# Shaping a minibinder for a Deinococcus DUF1269 protein

A lysine sits in a loop of the target, a DUF1269 domain-containing protein from Deinococcus, and takes hydrogen bonds from the backbone of our 84-residue starting minibinder. Nothing here is measured: every structure and binding effect is a computational prediction.

Target sequence: MAQPALTRASRATVAVIGPRALLSEPLVAAPLRAALDDLGLHGVFSHELPVADVLKRAERMEQPRATAGDRELFGAVSLLGGKGAVKGFVFVSGARDGATASALSRLAERQHKPTLLLSVDGQVDFPELAAFRDRVTLGGAARPAPGGVDSAEGEGA

Starting binder: NDDEEEEEDEEEVREIKAFLNDEQIRKVVSVYREHREGGNVRKIYAQLLVFLDEEQYEFFINMDDEELMRVLDILEEEYDKENQ

This is the structural model for those sequences.
């Protein structure tokens, strides 16, 4: 009678983008994964992607002086940005790593899917994630909100 | 409970075989083999995302971790029998 699969909790997949060393740290990864899980989000962390595919996408980057870390971040965003299953991006940097935060901010500005920039410094609670979850799930997903990307980002910022 | 769970898992495997093509199945089995040790379910999900389309990927992530691992065990076993 009922369709059990349709009545079960459905998770929205979001990309978690950040430096491999940071995202591999259990004291960073565990609380963030727990927070995402508690909100019904399925996090795909950039350091867990197949490295060959990420680096292949990084070859499209036309900035030959980019660091290896910047290439990995760009490659992961390029790879996941094309996936309809990925409904949004969480960009994660260490609290004292301004260079990474700046690189992630530039990547986030180019996305028309919902984004969140997180700075981590050992915390276990991420109050910003609830509003991000709402943007990803309640806003009708990637419904025509992308139109704002061309207008907002192109006007002189 | 075990009997009902096993029947449900086998149903999921049949759905996977109907939903994925042969190359995708081979890749799923390969990903599982490489990452099952240590129980790294999160890495399995991340790897699957790369070669599955949206509906196929969502089929997998709507399983909980224990169900996923049981289903992939069955899929691997059947794949091996069919490819000996």
């Amino acid at each position: 009678m009922a369709q059990p699969a349709l009545t079960r909790a459905s998770r929205a997949t979001v990309a978690v983008i950040g430096p491999r060393a940071l995202l591999s740290e259990p004291l960073v990864a565990a609380p963030l994964r727990a927070a995402l899980d508690d909100l019904g989000l399925h996090g795909v962390f950039s350091h867990e992607l197949p490295v060959a595919d990420v680096l292949k996408r990084a070859e499209r980057m036309e900035q030959p002086r980019a660091t290896a870390g910047d290439r990995e971040l760009f490659g992961a965003v390029s790879l996941l940005g094309g996936k309809g299953a990925v409904k949004g991006f969480v960009f994660v940097s260490g609290a004292r790593d301004g260079a990474t935060a700046s690189a992630l901010s530039r990547l986030a500005e180019r996305q028309h899917k919902p984004t969140l920039l997180l700075s981590v410094d050992g915390q276990v609670d991420f109050p910003e994630l609830a509003a991000f979850r709402d943007r990803v799930t309640l806003g009708g997903a990637a419904r025509p909100a992308p139109g704002g990307v061309d207008s907002a980002e192109g006007e002189g910022a | 409970n075990d009997d009902e769970e096993e029947e449900e898992d086998e149903e999921e495997v049949r759905e996977i075989k109907a939903f994925l093509n042969d190359e995708q199945i081979r890749k799923v089995v390969s990903v599982y083999r490489e990452h099952r040790e240590g129980g790294n379910v999160r890495k399995i999900y991340a790897q699957l995302l790369v070669f599955l389309d949206e509906e196929q990927y969502e089929f997998f992530i709507n399983m909980d971790d224990e169900e996923l691992m049981r289903v992939l065990d069955i899929l691997e076993e059947e794949y091996d029998k069919e490819n000996q």

That lysine is target K83. The binder's helix 3 lies beside it and reaches across to target E48 and R33, while helix 4 covers target T13, H42 and the loop from G84 to K87. Each round makes substitutions in the running best, which stays in place unless a variant improves on it.

## The face of helices 3 and 4

Problem: Say we engineer Y57F and D64T into the binder. Is the prediction a gain, a loss, or no real change in binding?

Solution: A predicted gain, and both are carried forward. On helix 4, F57 gives up tyrosine's hydrogen bond to target H42 but rests against that ring, still touching target T13 and A85. A nonpolar ring may suit this patch, although the loop substitution D64T, with no steady contact before or after, could contribute.

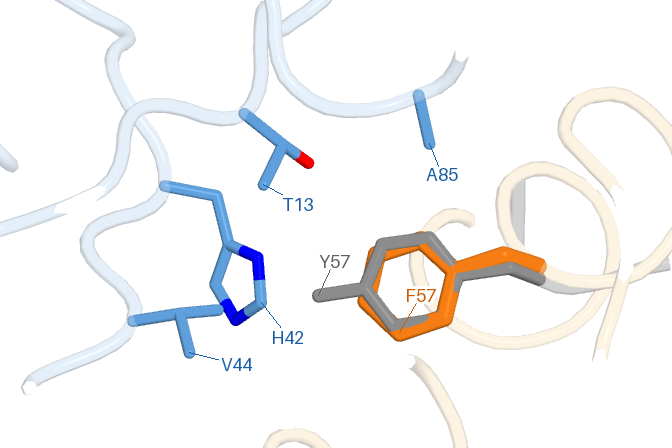
Y57F beside target T13, H42, V44 and A85, with the old side chain gray, the new one orange and target residues blue. Each close-up shows one of several predicted models, with close polar atoms joined by dashes; the text goes by what most predictions agree on, which may be fewer bonds.

Problem: What would you expect if R42A and F51L were applied to helix 3?

Solution: Expect roughly unchanged binding. Alanine removes a positive charge from beside target R33, but also most of the contact, so the effects may cancel. F51 only grazes target K83, and leucine makes no lasting contact.

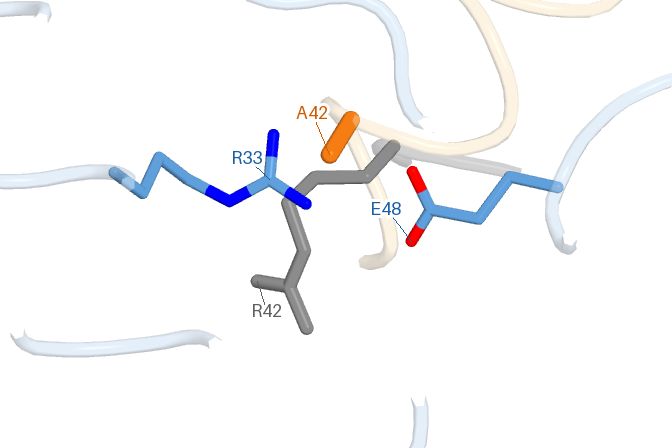
R42A near target R33 and E48.

Problem: Following R42A, L49M, E54R and F57A, how does the binder compare with the running best?

Solution: It is predicted to bind far worse, with no reliable placement on the target. F57A strips away the ring beside target H42, E54R turns the salt-bridge partner of target K87 into a like charge, and L49M alters a hydrophobic contact. The blame cannot be apportioned.

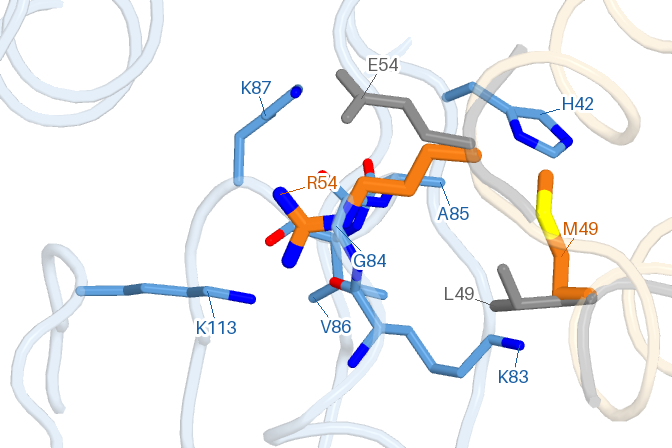
L49M and E54R laid onto the earlier design's pose, near target H42 and K83 through K87.

Problem: Say we introduce R42W, Y45L, A46M and E58D. Gain, loss, or no real change?

Solution: A large predicted loss, leaving the binding geometry uncertain. Bigger side chains may crowd target R33 and E48, which binder R42 and A46 touch, while Y45L removes a ring from target H42. E58 has only a marginal contact with target K87. No cause is isolated.

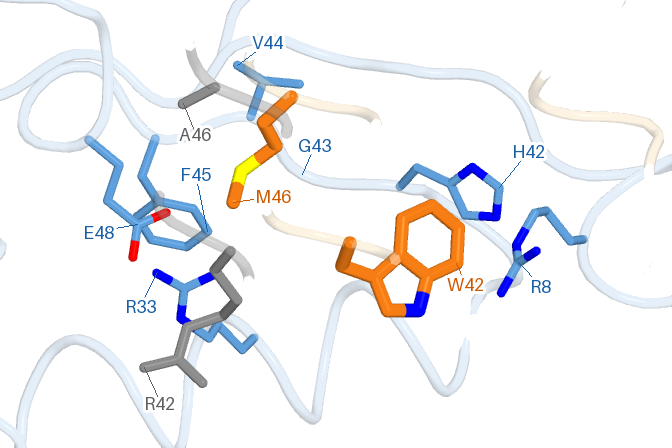
A46M and R42W, with target R33, H42, V44, F45 and E48.

Problem: What would you expect from L49N alone?

Solution: Expect much weaker binding; no dependable complex is modelled. Binder L49, on helix 3, nestles among target V44, L80, K83 and V86. Asparagine is similar in size but polar, and this greasy pocket probably cannot repay it for shedding water.

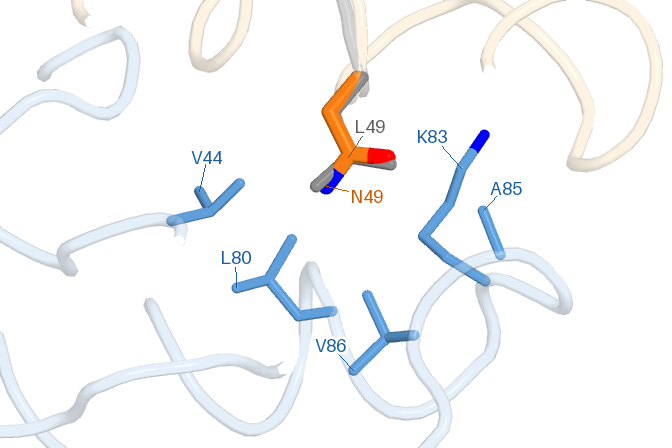
L49N laid onto the earlier design's pose, among target V44, L80, K83, A85 and V86.

Problem: Following R42N, Q47I, L49D and V50Y, all on helix 3, how does the binder compare?

Solution: Its predicted binding is far worse, and its position is unresolved. Aspartate would bury a charge in the same pocket, and isoleucine cannot reproduce Q47's hydrogen bond to the target E48 backbone. Tyrosine may also overfill V50's space by target P50, D53 and L79. Any of these could contribute.

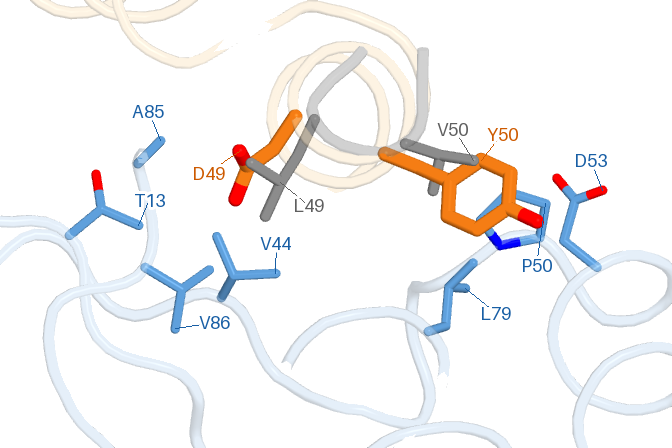
L49D and V50Y laid onto the earlier design's pose, near target V44, P50, D53, L79 and V86.

## Around target E48, H42 and the K83 loop

Problem: Say we make K43H and I61S. Gain, loss, or no real change?

Solution: No real change is predicted. On helix 3, histidine meets target E48 more fully than lysine does. On helix 4, serine, like isoleucine, only skims target T13 and H42. Binder A46 gains contact with target L49, and binder E58 a salt bridge to target K87, without evident benefit.

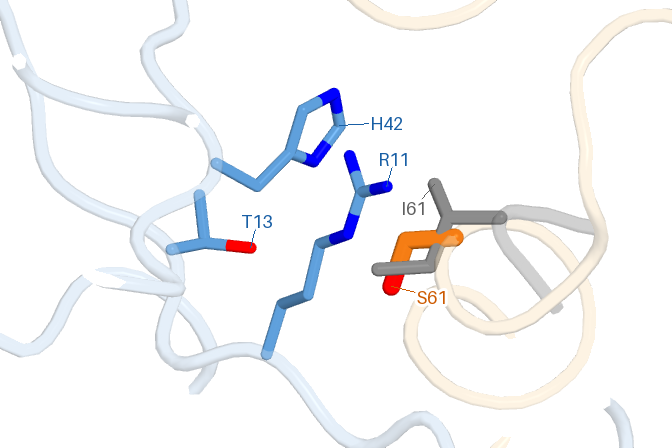
I61S beside target R11, T13 and H42.

Problem: What would you expect from E54F on helix 4?

Solution: Expect weaker binding, likely. Phenylalanine keeps contact with target G84 and A85 and leans on K87, but forms no salt bridge. A bulky, nonpolar ring may be a poor neighbor for this charged loop.

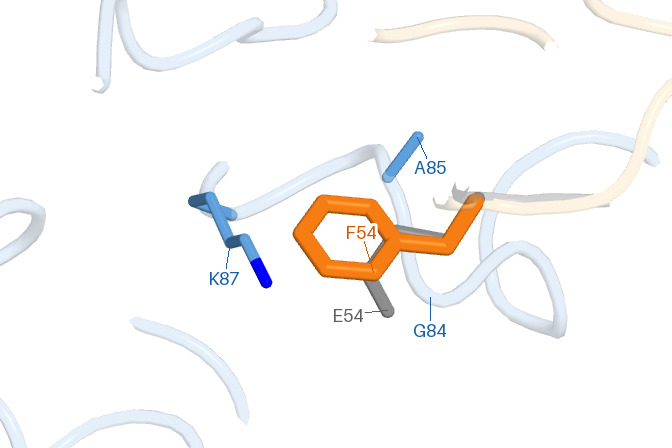
E54F against target G84, A85 and K87.

Problem: Following L49M alone, how does the binder compare with the running best?

Solution: It is predicted to bind worse. Methionine retains leucine's pocket contacts and the backbone hydrogen bond to target K83, and even reaches target T13. However, binder V50 loses contact with target L79, suggesting that the longer side chain shifts the local fit.

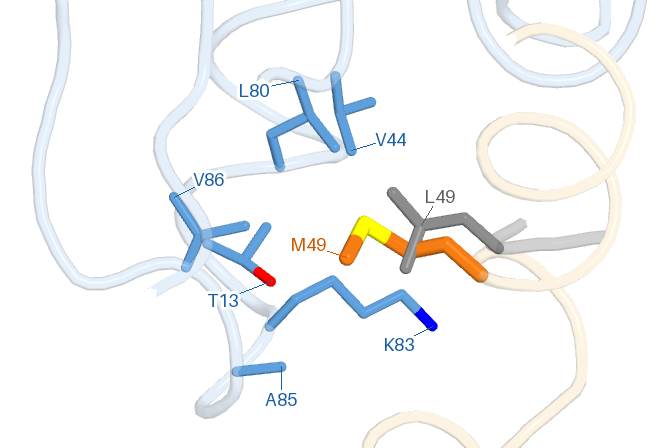
L49M among target T13, V44, L80, K83, A85 and V86.

Problem: Say we combine L49W and V50Q. Gain, loss, or no real change?

Solution: A large predicted loss, with no trustworthy docking arrangement. Tryptophan is probably too big for leucine's pocket, and glutamine brings a polar group to valine's place by target P50 and L79. Either could unseat helix 3.

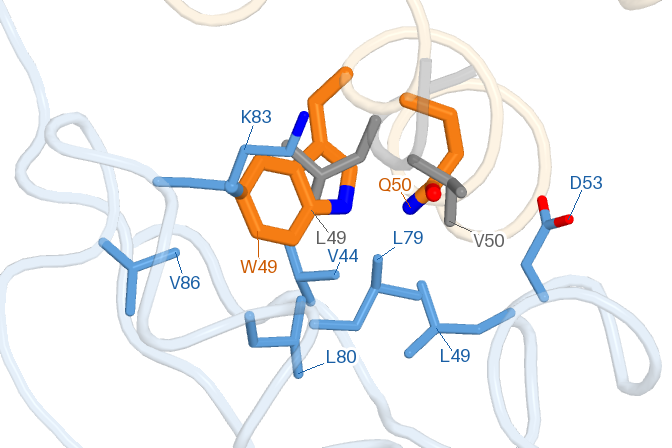
L49W and V50Q, with target V44, L49, D53, L79, L80, K83 and V86.

Problem: What would you expect from Q47N, F51Y, F57K and I61Q?

Solution: Expect much weaker binding, with the modelled orientation in doubt. Lysine replaces the ring over target T13, H42 and A85 with a flexible, charged chain, and asparagine may fall short of the target E48 backbone. Binder F51 and I61 make only light contacts, but no substitution is tested separately.

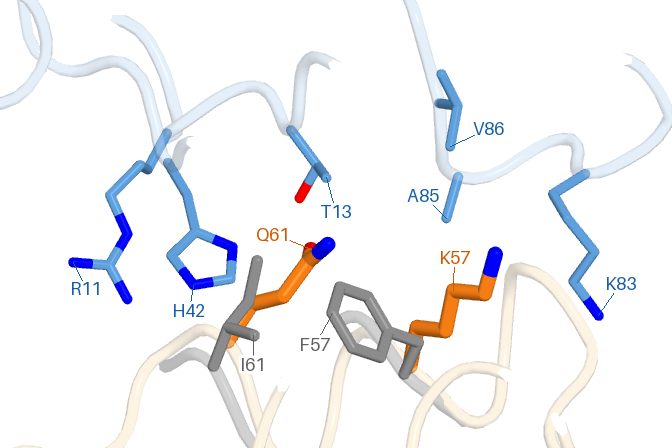
F57K and I61Q laid onto the earlier design's pose, near target R11, T13, H42 and A85.

Problem: Following K43V and F57Y, how does the binder compare?

Solution: It is predicted to bind worse. Valine makes fuller contact with target E48 than lysine does. The restored tyrosine touches target T13 and A85, but neither rests on H42 nor regains its hydrogen bond. This agrees with the first round in favoring phenylalanine, though both comparisons include a second substitution.

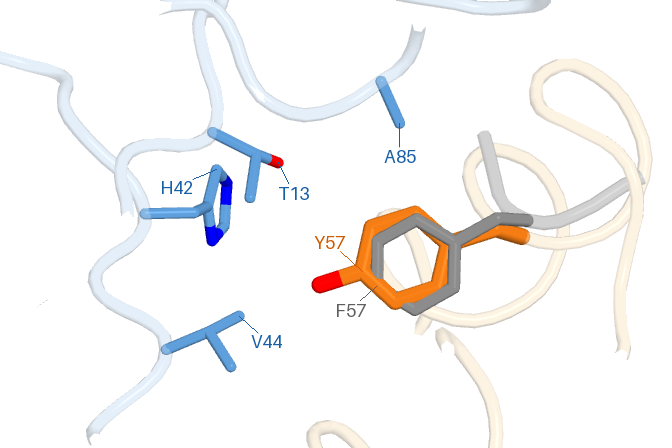
F57Y beside target T13, H42, V44 and A85.

Problem: Say we engineer Q47H into helix 3. Gain, loss, or no real change?

Solution: A predicted gain, and H47 joins the running best. Histidine preserves glutamine's hydrogen bond to the target E48 backbone and its contact with target P50, while binder A46 now meets target L49. The more rigid ring may seat the helix more snugly.

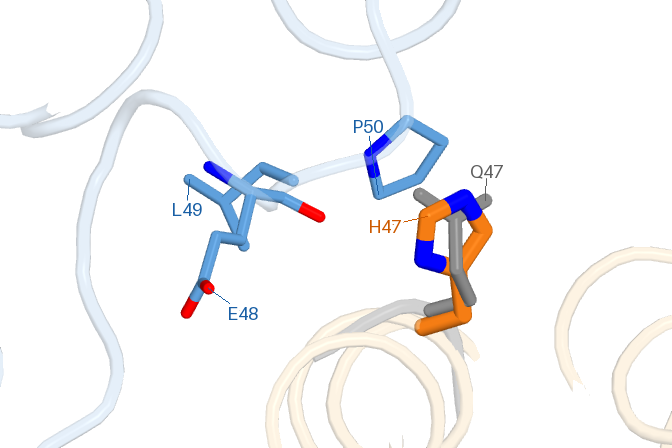
Q47H beside target E48, L49 and P50.

## The target's N-terminal segment and the edges of the site

Problem: What would you expect from R42H and N62R?

Solution: Expect stronger binding, probably; both are carried forward. On helix 3, histidine loses arginine's salt bridge to target D37 but replaces the like-charge encounter with target R33 by a hydrogen bond. On helix 4, position 62 goes from brushing target A9, S10 and R11 to brushing L6, R8 and A9. Relief of repulsion is plausible, but the earlier R42A pairing also removed that charge without a gain.

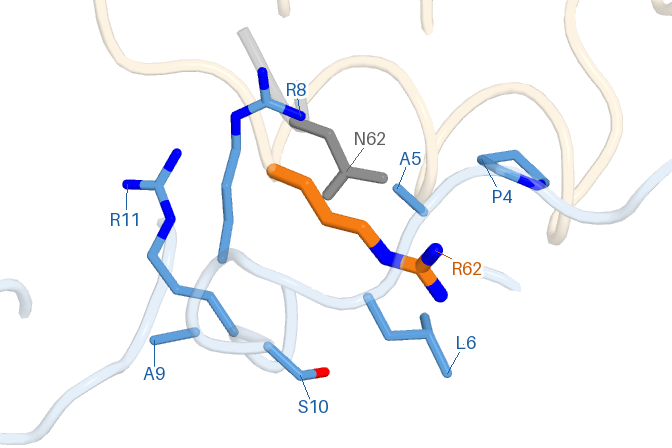
N62R along target P4, A5, L6 and R8 through R11.

Problem: Following E15Y and I61L, how does the binder compare with the running best?

Solution: It is predicted to bind comparably. Unlike glutamate, Y15 on helix 1 lies along target M1 through P4, and binder E11 and E12 also reach P4. Leucine keeps contact with target H42 and touches R11, but isoleucine's backbone hydrogen bond to R11 disappears. Added contacts alone do not guarantee improvement.

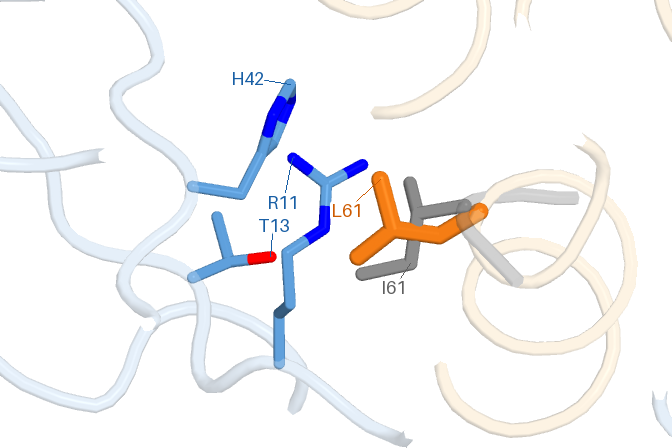
I61L beside target R11, T13 and H42.

Problem: Say we make K43T on helix 3. Gain, loss, or no real change?

Solution: No real change is predicted. Both side chains only graze target E48, so lysine's positive charge seems to contribute little despite the nearby acid.

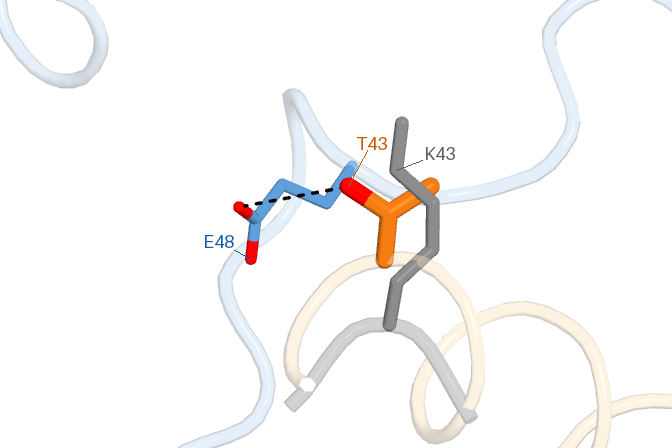
K43T near target E48.

Problem: What would you expect from E12Y, E15Y, Y45E and M63L?

Solution: Expect stronger binding, probably, and all are carried forward. On helix 1, tyrosines replace glutamates that had no steady contact. Y12 covers target P4 and L6 and hydrogen-bonds to the A5 backbone, while Y15 lines target M1 through P4. On helix 3, E45 hydrogen-bonds to target H42 where tyrosine merely rested, and L63, in a loop, stays peripheral.

Binder N40 gains a hydrogen bond to target E48, while binder L49 and F57 lose target V86 and A85, respectively. The rings may together cradle the target's N-terminus, but no substitution earns the credit alone.

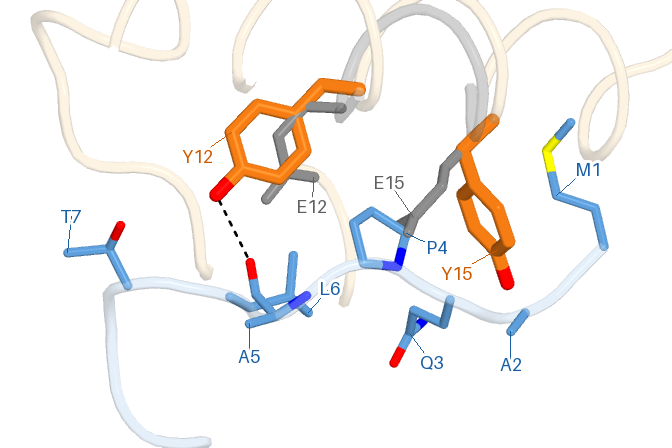
E15Y and E12Y along target M1 through T7.

Problem: Following E54G, how does the binder compare with the running best?

Solution: It is predicted to bind comparably. Glycine loses the salt bridge to target K87 and scarcely meets A85, and binder L49 loses its packing against target K83. The salt bridge appears dispensable here, so the earlier E54F penalty may owe more to bulk, though the background differs.

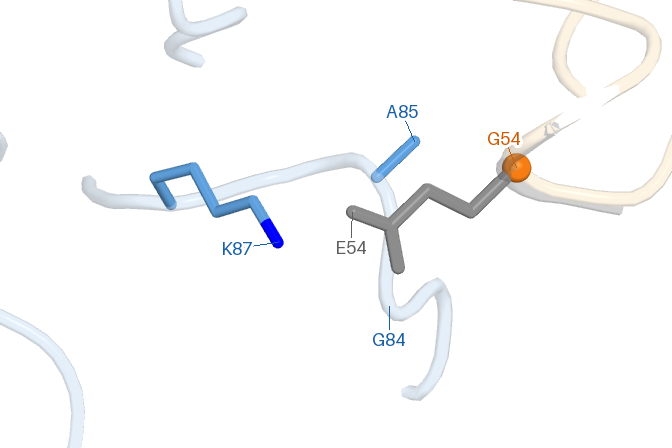
E54G beside target G84, A85 and K87.

## The whole interface

The overall best comes from round 17 and carries E12Y, E15Y, R42H, Y45E, Q47H, Y57F, N62R, M63L and D64T. It is predicted to bind far better than the starting design, with a confidently modelled interface.

Final binder: NDDEEEEEDEEYVRYIKAFLNDEQIRKVVSVYREHREGGNVHKIEAHLLVFLDEEQFEFFIRLTDEELMRVLDILEEEYDKENQ

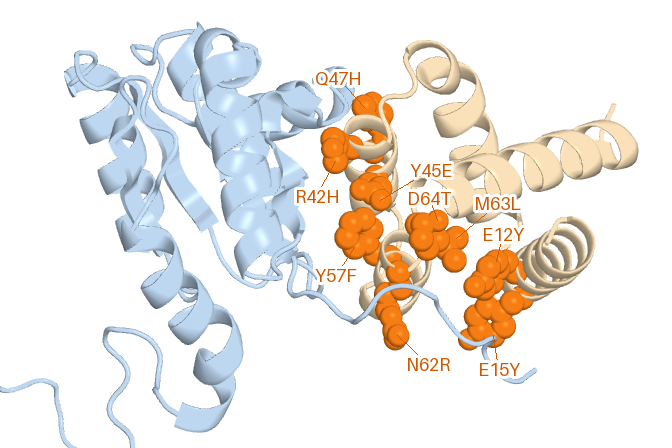
The final complex, with the target pale blue, the binder pale orange and side chains that differ from the start as orange spheres.

The predictions favor a core of binder L49 against target V44 and L80, with V50 beside target P50 and L79, both making backbone hydrogen bonds to target K83. They favor histidine at binder 47 and, with less certainty, phenylalanine at 57 against target T13 and H42.

Supported only in combination are tyrosines at binder 12 and 15 along the target's N-terminus, hydrogen-bonding side chains at 42 and 45 facing target R33 and H42, and R62, which in the final model lies along target L6 through S10. Binder positions 43 and 61 appear tolerant.

The predictions disfavor polar or longer replacements for binder L49 and a bulky ring at 54. Every variant lacking an aromatic ring at 57 or valine at 50 also fares far worse in the models, though always alongside other substitutions.